Researcher: The target is an HTH marR-type domain-containing protein from Alphaproteobacteria.

Target sequence: MAFPADTGSSYDLDKQVGFRLRLAMQKHTDIFFKNMDLGLTQAQFATMARLRTTGACSQNQLGRSVGLDTASMVGVIRRLKARKLISIAKNKEDRRRVIIDLTAAGHMLIGNAIEMGTRANEQTLAPLTATQRKQLISLLSLLVASEDDAPEE

Starting minibinder: MSARERYLRRMLRFLVELEAELDREMRRAARRGRDDSARYDILEIMSAVVDARMNFLVAILFELRRRQ

A model of the two together, with the target as the first chain:
């Protein structure tokens, strides 16, 4: 019945970054839902917020800029289009390229949603000092840095 | 926040969760291709109804806040 207590002594789950990130993301997701009362998921919110900042862009550019793979981005786009929050236009000269932009309703919704997203962010970061918040964001940015951020040599 | 606004927010949260489940089912049906196309079509209709209801509830929420 009893197993040796030593079997996991060199492996500490509580120190594994994947475990810590999963728990933190679960907590942030709950906080986000409590603050976001406009029917947006985190991915939908991020996508609309990015479009508000950058303007119209291709689906591939949008997916890369919010960290969503193609399948996830297709789902997000379908939902936002069904709610009439974005428009999708095909390039007349390039049959496979689509350009995505916010509609007037999309601009109105994201304008209201940003305050809610900001509150969620503040609540998630509440246990941290201002210095710790900057350090956390900096460290997370380093973990996800891509070759696109490095100088071409 | 009014009791009416709390009710609307609970309804919106429920619809977001339902939307996520419909998305999973639609992705599953899409992977099966034409053999599951009728199911996909029904799921798409259900999803459209959920989306329309979200827009309606958000519009009600904005109107209630405007009248305060």
């Amino acid at each position: 019945m009893a197993f040796p207590a030593d079997t996991g002594s060199s492996y500490d789950l509580d120190k594994q970054v994947g475990f810590r990130l999963r728990l933190a993301m679960q907590k942030h997701t709950d906080i986000f839902f409590k603050n976001m009362d406009l029917g947006l998921t985190q991915a939908q919110f991020a996508t609309m917020a990015r479009l508000r900042t950058t303007g119209a862009c291709s689906q591939n550019q949008l997916g890369r800029s919010v960290g969503l793979d193609t399948a996830s981005m297709v789902g997000v786009i379908r939902r936002l289009k069904a709610r009439k929050l974005i428009s999708i236009a095909k390039n007349k000269e390039d049959r496979r390229r689509v350009i995505i932009d916010l509609t007037a309703a999309g601009h109105m919704l994201i304008g209201n949603a940003i305050e809610m997203g900001t509150r969620a962010n503040e609540q998630t970061l509440a246990p941290l000092t201002a210095t710790q918040r900057k350090q956390l964001i900096s460290l997370l940015s380093l973990l996800v840095a891509s070759e696109d951020d490095a100088p071409e040599e | 926040m009014s009791a009416r606004e709390r009710y609307l927010r609970r309804m919106l949260r429920f619809l977001v969760e339902l939307e996520a489940e419909l998305d999973r089912e639609m992705r599953r049906a899409a992977r099966r291709g034409r053999d599951d196309s009728a199911r996909y079509d029904i799921l798409e209709i259900m999803s459209a109804v959920v989306d329309a209801r979200m827009n309606f509830l958000v519009a009600i929420l904005f109107e209630l806040r405007r009248r305060q």

Modeller: Every structure and outcome here is a prediction, with no binding measurements behind it.

Researcher: The first step makes N55→D and L61→I in the binder's second helix. What happens?

Modeller: Predicted affinity falls. Neither the start nor this variant docks convincingly, so contacts cannot explain why.

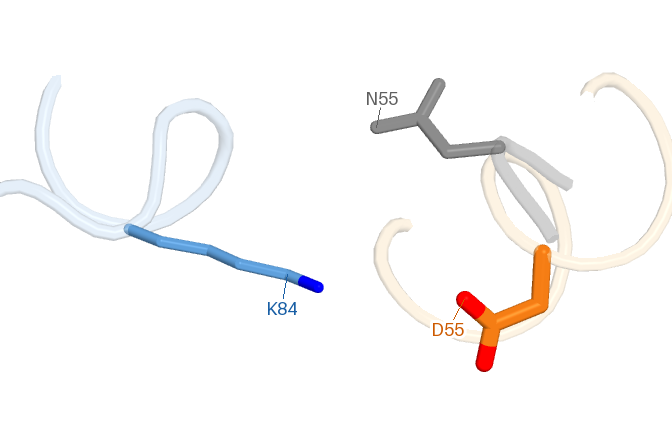
N55→D near target K84, with the old binder overlaid on the new pose; close-ups show old side chains gray, new ones orange and target residues blue. Dashes in these pictures mark polar contacts in a single prediction; the text follows the consensus of the predictions, so the two can differ.

Researcher: What about R9→L and L22→Y in the first helix, with D51→E and V58→I in the second?

Modeller: That set underperforms the start in silico. Its placement is uncertain too, and no mutation can be singled out.

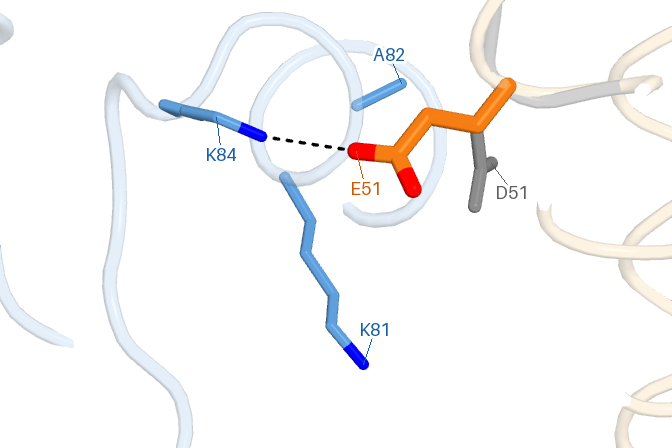
D51→E near target K81, A82 and K84, with the old binder overlaid on the new pose.

Researcher: And L12→V with D51→H?

Modeller: The pair is predicted to be deleterious. It shortens a hydrophobic side chain and replaces an acid with a ring, still without a dependable binding mode.

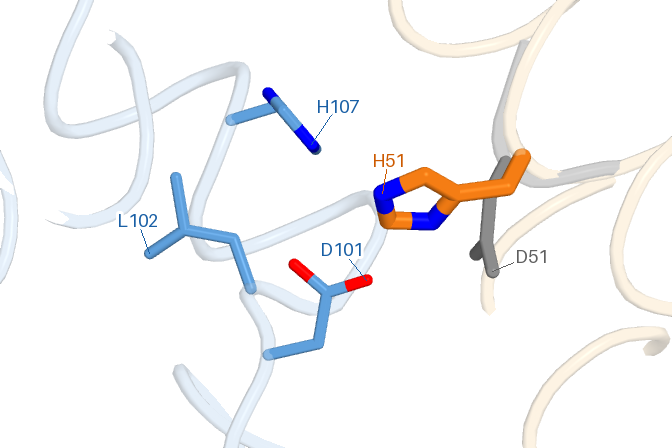
D51→H near target D101, L102 and H107, with the old binder overlaid on the new pose.

Researcher: D23→N alone, in the first helix?

Modeller: It is predicted to bind more weakly. The amide keeps aspartate's shape without its charge, but there are no reliable contacts to interpret. The start remains the template, the best design so far.

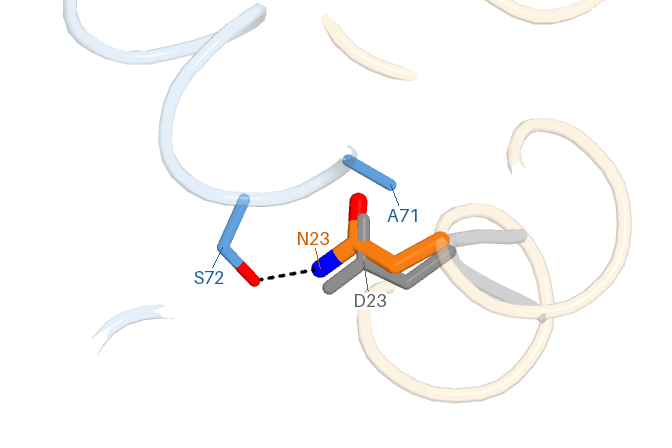
D23→N near target A71 and S72, with the old binder overlaid on the new pose.

Researcher: How does D51→A do?

Modeller: Predicted affinity rises sharply. The binder now has a well-defined pose, with its A51 nestled against the target's helical residues A82 and R83. Aspartate might seem a natural partner for arginine, but this spot probably favors a small nonpolar group that lets the helices approach without burying a charge. This becomes the template.

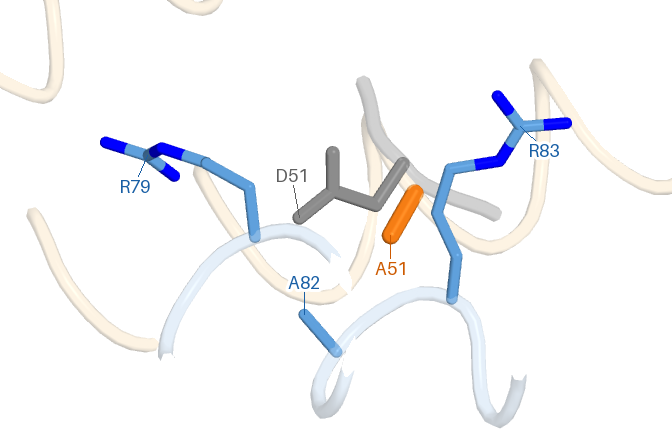
D51→A with target R79, A82 and R83.

Researcher: Next, L12→F and F62→R?

Modeller: Together they are predicted to be strongly deleterious, and the docking becomes unreliable. Binder L12 only grazes target D37 in the template, whereas binder F62 rests against target L38, L109 and N112. A charge probably suits that largely hydrophobic patch poorly, though the bulkier residue at 12 could also contribute.

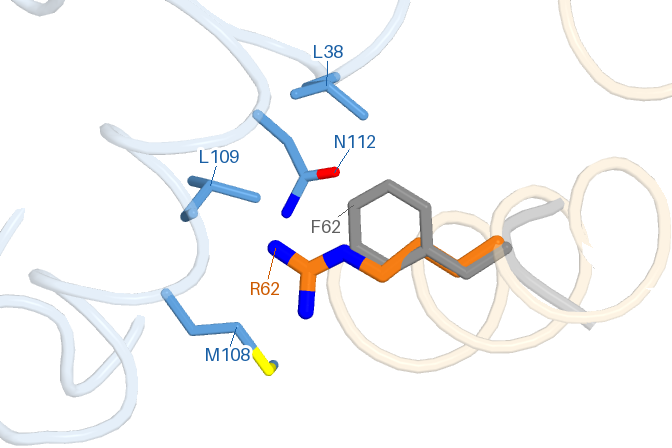
F62→R, overlaid on the earlier pose, with target L38, M108, L109 and N112.

Researcher: What do L12→I and S47→L give?

Modeller: This variant is predicted to bind far more tightly. Binder position 47, in the second helix, trades a hydrogen bond to target R79 for packing against target R78 and A82. Arginine's long carbon stem can be a good surface for leucine. Binder I12 brushes the target's D37, L38 and G39 loop, and binder D23 gains contact with target R79, although binder E5 comes near the like-charged target D37. The added packing plausibly helps, but the two effects cannot be separated. Both mutations join the template.

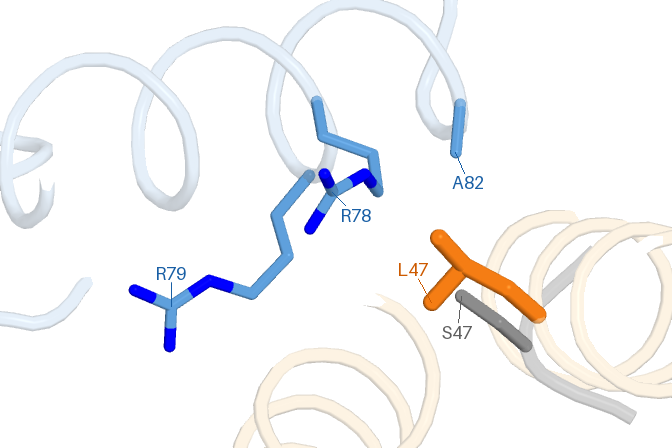
S47→L with target R78, R79 and A82.

Researcher: And the neighboring pair M54→L and N55→D?

Modeller: Predicted affinity falls steeply, and no clear pose remains. Both template residues lie against target R83, and binder N55 hydrogen-bonds to its side chain and backbone. Aspartate cannot donate a hydrogen bond as asparagine does, and leucine is less flexible than methionine, so either could spoil the fit.

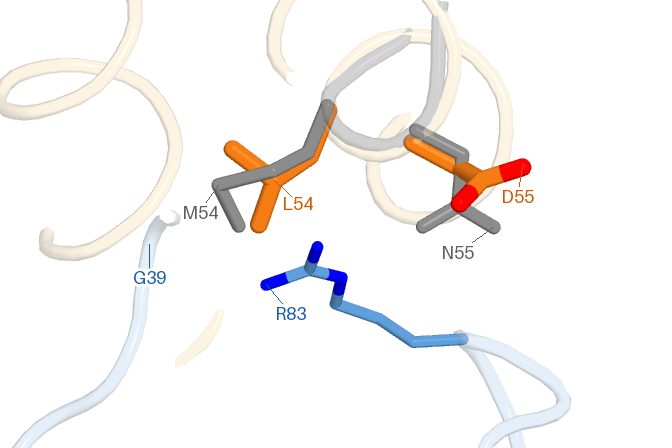
N55→D and M54→L, overlaid on the earlier pose, with target G39 and R83.

Researcher: Suppose we combine I12→T, E19→K, A20→G and F62→L?

Modeller: The combination badly underperforms in silico, with no trustworthy placement. Binder E19 lies against target R79, where lysine would bring like charges together, and glycine at 20 may loosen the first helix. Positions 12 and 62 also give up hydrophobic surface. Any of these might matter.

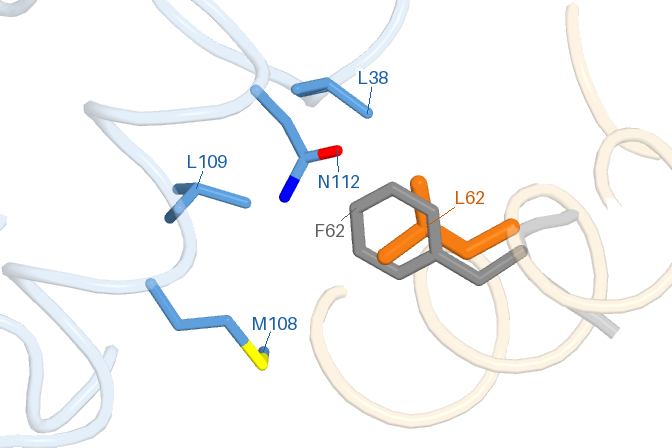
F62→L, overlaid on the earlier pose, with target L38, M108, L109 and N112.

Researcher: What about A20→L with L61→F?

Modeller: Predicted affinity falls, despite new contacts. Binder L20 reaches target T41, and binder F61 extends beyond target D37 to L38 and M116. Binder E19 also gains a salt bridge to target R79. However, binder R65 loses its salt bridge to target D37, and binder L47 leaves target A82. The extra bulk may disturb more than it adds.

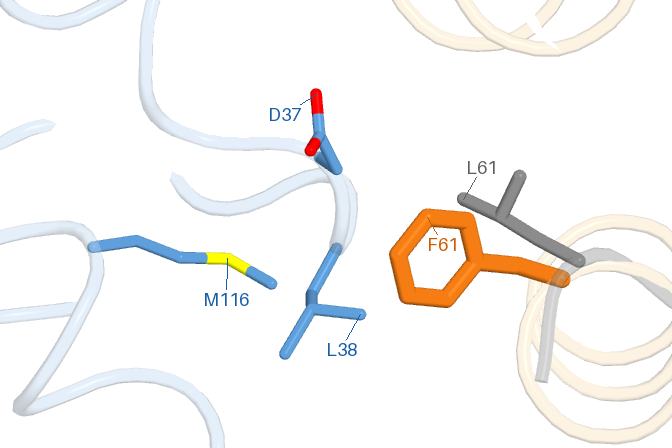
L61→F with target D37, L38 and M116.

Researcher: And V16→L by itself, in the first helix?

Modeller: It is predicted to be neutral. The binder's valine sits against target G39, and leucine also reaches target F33 and T41. There seems to be room for it but no clear benefit, so the template keeps valine.

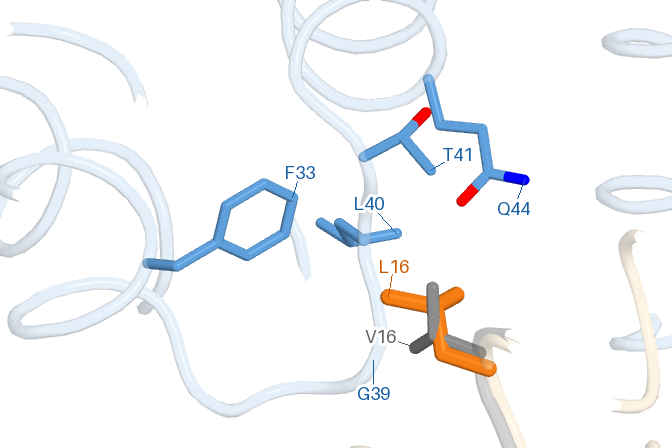
V16→L with target F33, G39, L40, T41 and Q44.

Researcher: How do V16→D, L47→M, A51→K and M54→W fare?

Modeller: They are predicted to be highly deleterious, leaving the pose unresolved. All replace nonpolar residues at the interface. Aspartate would put a charge against target G39, while lysine and tryptophan could crowd target A82 and R83, though their individual effects are unknown.

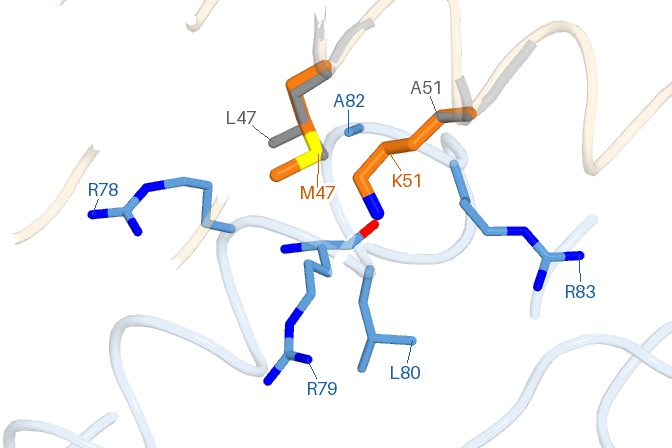
A51→K and L47→M, overlaid on the earlier pose, with target R78, R79, L80, A82 and R83.

Researcher: What does E19→I do alone?

Modeller: The variant is predicted to bind much more weakly. The binder shifts, and its residue 19 moves from target R79 to A82 and R83. Binder D23 leaves target R79 for R78 and A82, and binder R9 loses its hydrogen bond to the backbone of target K34. A branched hydrophobic side chain here seems to favor a poorer alignment.

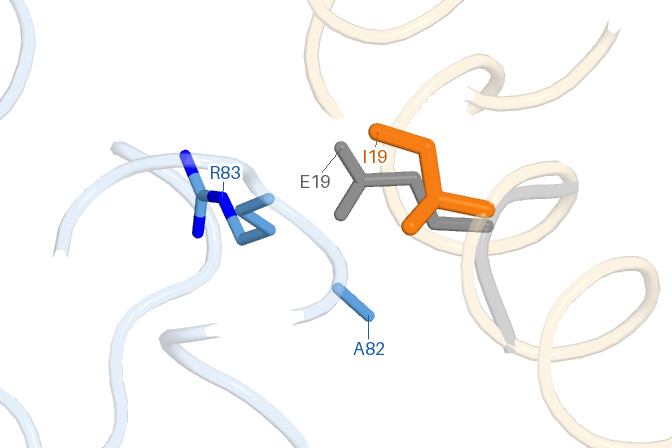
E19→I with target A82 and R83, with the old binder overlaid on the new pose.

Researcher: And R9→H with R13→F?

Modeller: Predicted affinity drops. In the template, binder R9 forms a salt bridge with target D37 and a hydrogen bond to the backbone of target K34, while binder R13 bonds to the backbone of target F33. The new rings still touch those residues but make none of these polar links, which probably explains the loss.

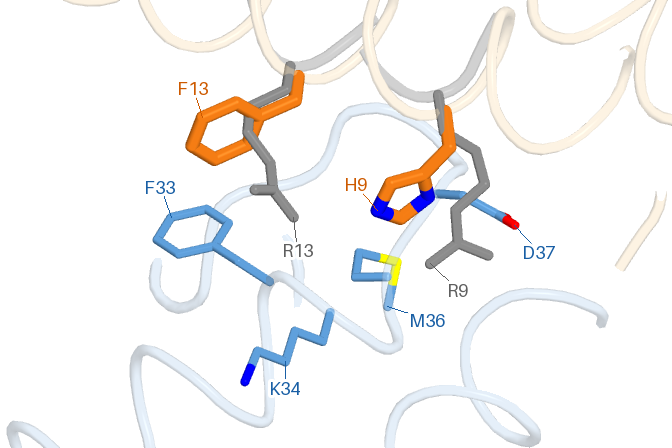
R9→H and R13→F with target F33, K34, M36 and D37.

Researcher: What about D23→S, Y40→I, N55→R and R65→I?

Modeller: This set underperforms by a wide margin in silico and has no settled pose. It removes the salt bridges from binder D23 to target R78 and from binder R65 to target D37. It also puts arginine where binder N55 bonds to target R83, inviting repulsion. Binder Y40 only skims target R78, but no mutation is isolated here.

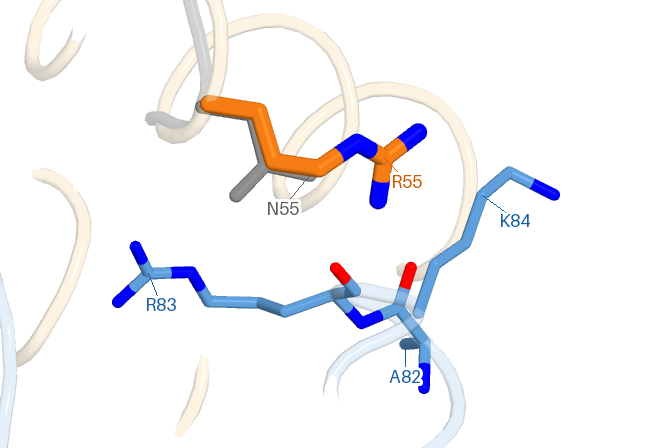
N55→R, overlaid on the earlier pose, with target A82, R83 and K84.

Researcher: And A20→P, L47→E, N55→A and V58→L?

Modeller: Much weaker binding is predicted, again without a credible pose. Proline may kink the first helix, glutamate replaces leucine's nonpolar contact with target R78 and A82, and alanine cannot reproduce the side-chain bonds to target R83. Position 58 also grows where it meets target L38. Their shares in the loss are unclear.

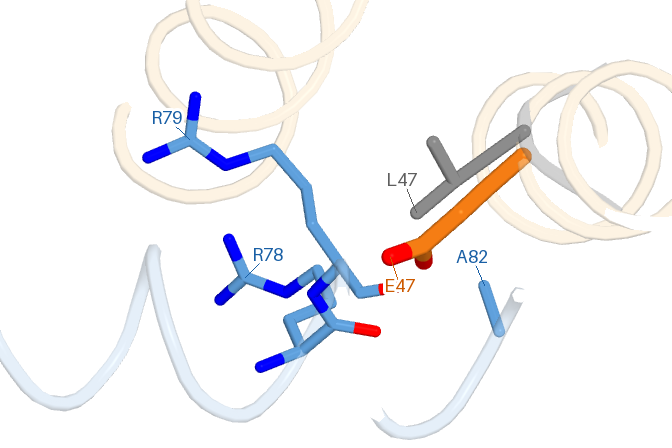
L47→E, overlaid on the earlier pose, with target R78, R79 and A82.

Researcher: What happens with M1→P, E19→S, F62→L and R65→Y?

Modeller: Predicted affinity rises, and this becomes the template. Binder Y65 replaces the salt bridge to target D37 with a hydrogen bond, and lies against both D37 and M116. Binder L62 retains target L38 and N112 but loses L109, S19 only brushes target R79, and residue 1 has no lasting contact. Binder E5 no longer sits near target D37, though binder R9 loses its backbone bond to target K34. Tyrosine's mix of polar and nonpolar contact may help, but credit belongs to the set. F62→L also appeared in an unfavorable combination, so context evidently matters.

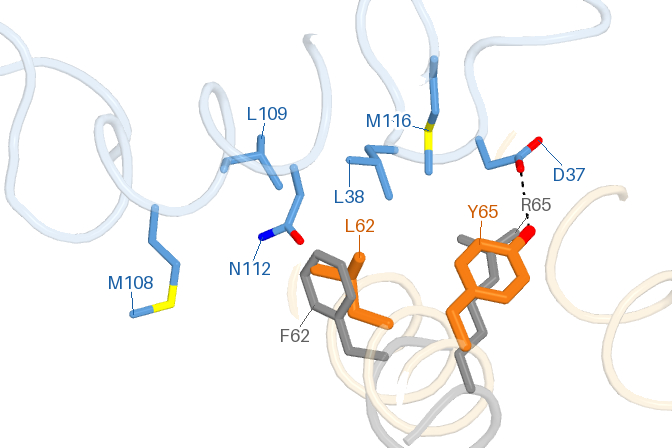
F62→L and R65→Y with target D37, L38, M108, L109, N112 and M116.

Researcher: Which design is best overall?

Modeller: That last one, which far outperforms the start in silico and has a confidently modelled interface. It carries M1→P, L12→I, E19→S, S47→L, D51→A, F62→L and R65→Y.

Final sequence: PSARERYLRRMIRFLVELSAELDREMRRAARRGRDDSARYDILEIMLAVVAARMNFLVAILLELYRRQ

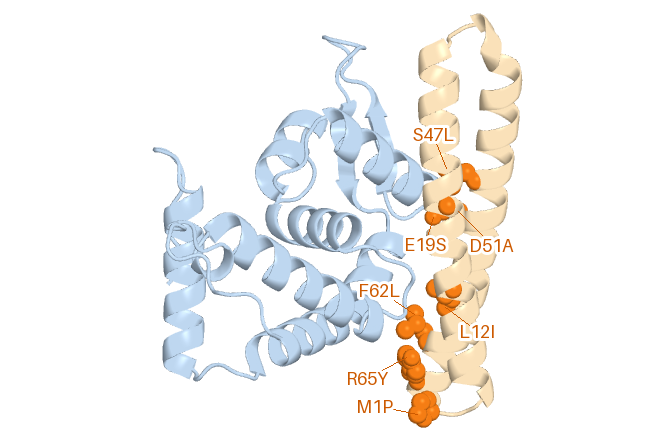
The final complex, with the target pale blue, the binder pale orange and side chains that differ from the start as orange spheres.

Researcher: So what does this target want from a binder?

Modeller: The predictions favor a close fit to two regions. Along the target's R78 to R83 helix, they favor a small nonpolar residue at binder position 51, the clearest single gain. Around it, the binder's L47, M26 and M54 supply hydrophobic packing, D23 pairs with target R78, and N55 hydrogen-bonds to target R83.

Around the target's F33 to G39 stretch, they favor arginines at binder positions 9 and 13 for a salt bridge and backbone bonds, with medium-sized hydrophobic residues at 16, 58, 61 and 62. Tyrosine at 65 can span target D37 and M116.

They disfavor aspartate at 51 and isoleucine at 19. Less certainly, since these mutations come in combinations, they argue against charges at 16, 47, 55 or 62, helix breakers at 20, and added bulk that displaces existing contacts.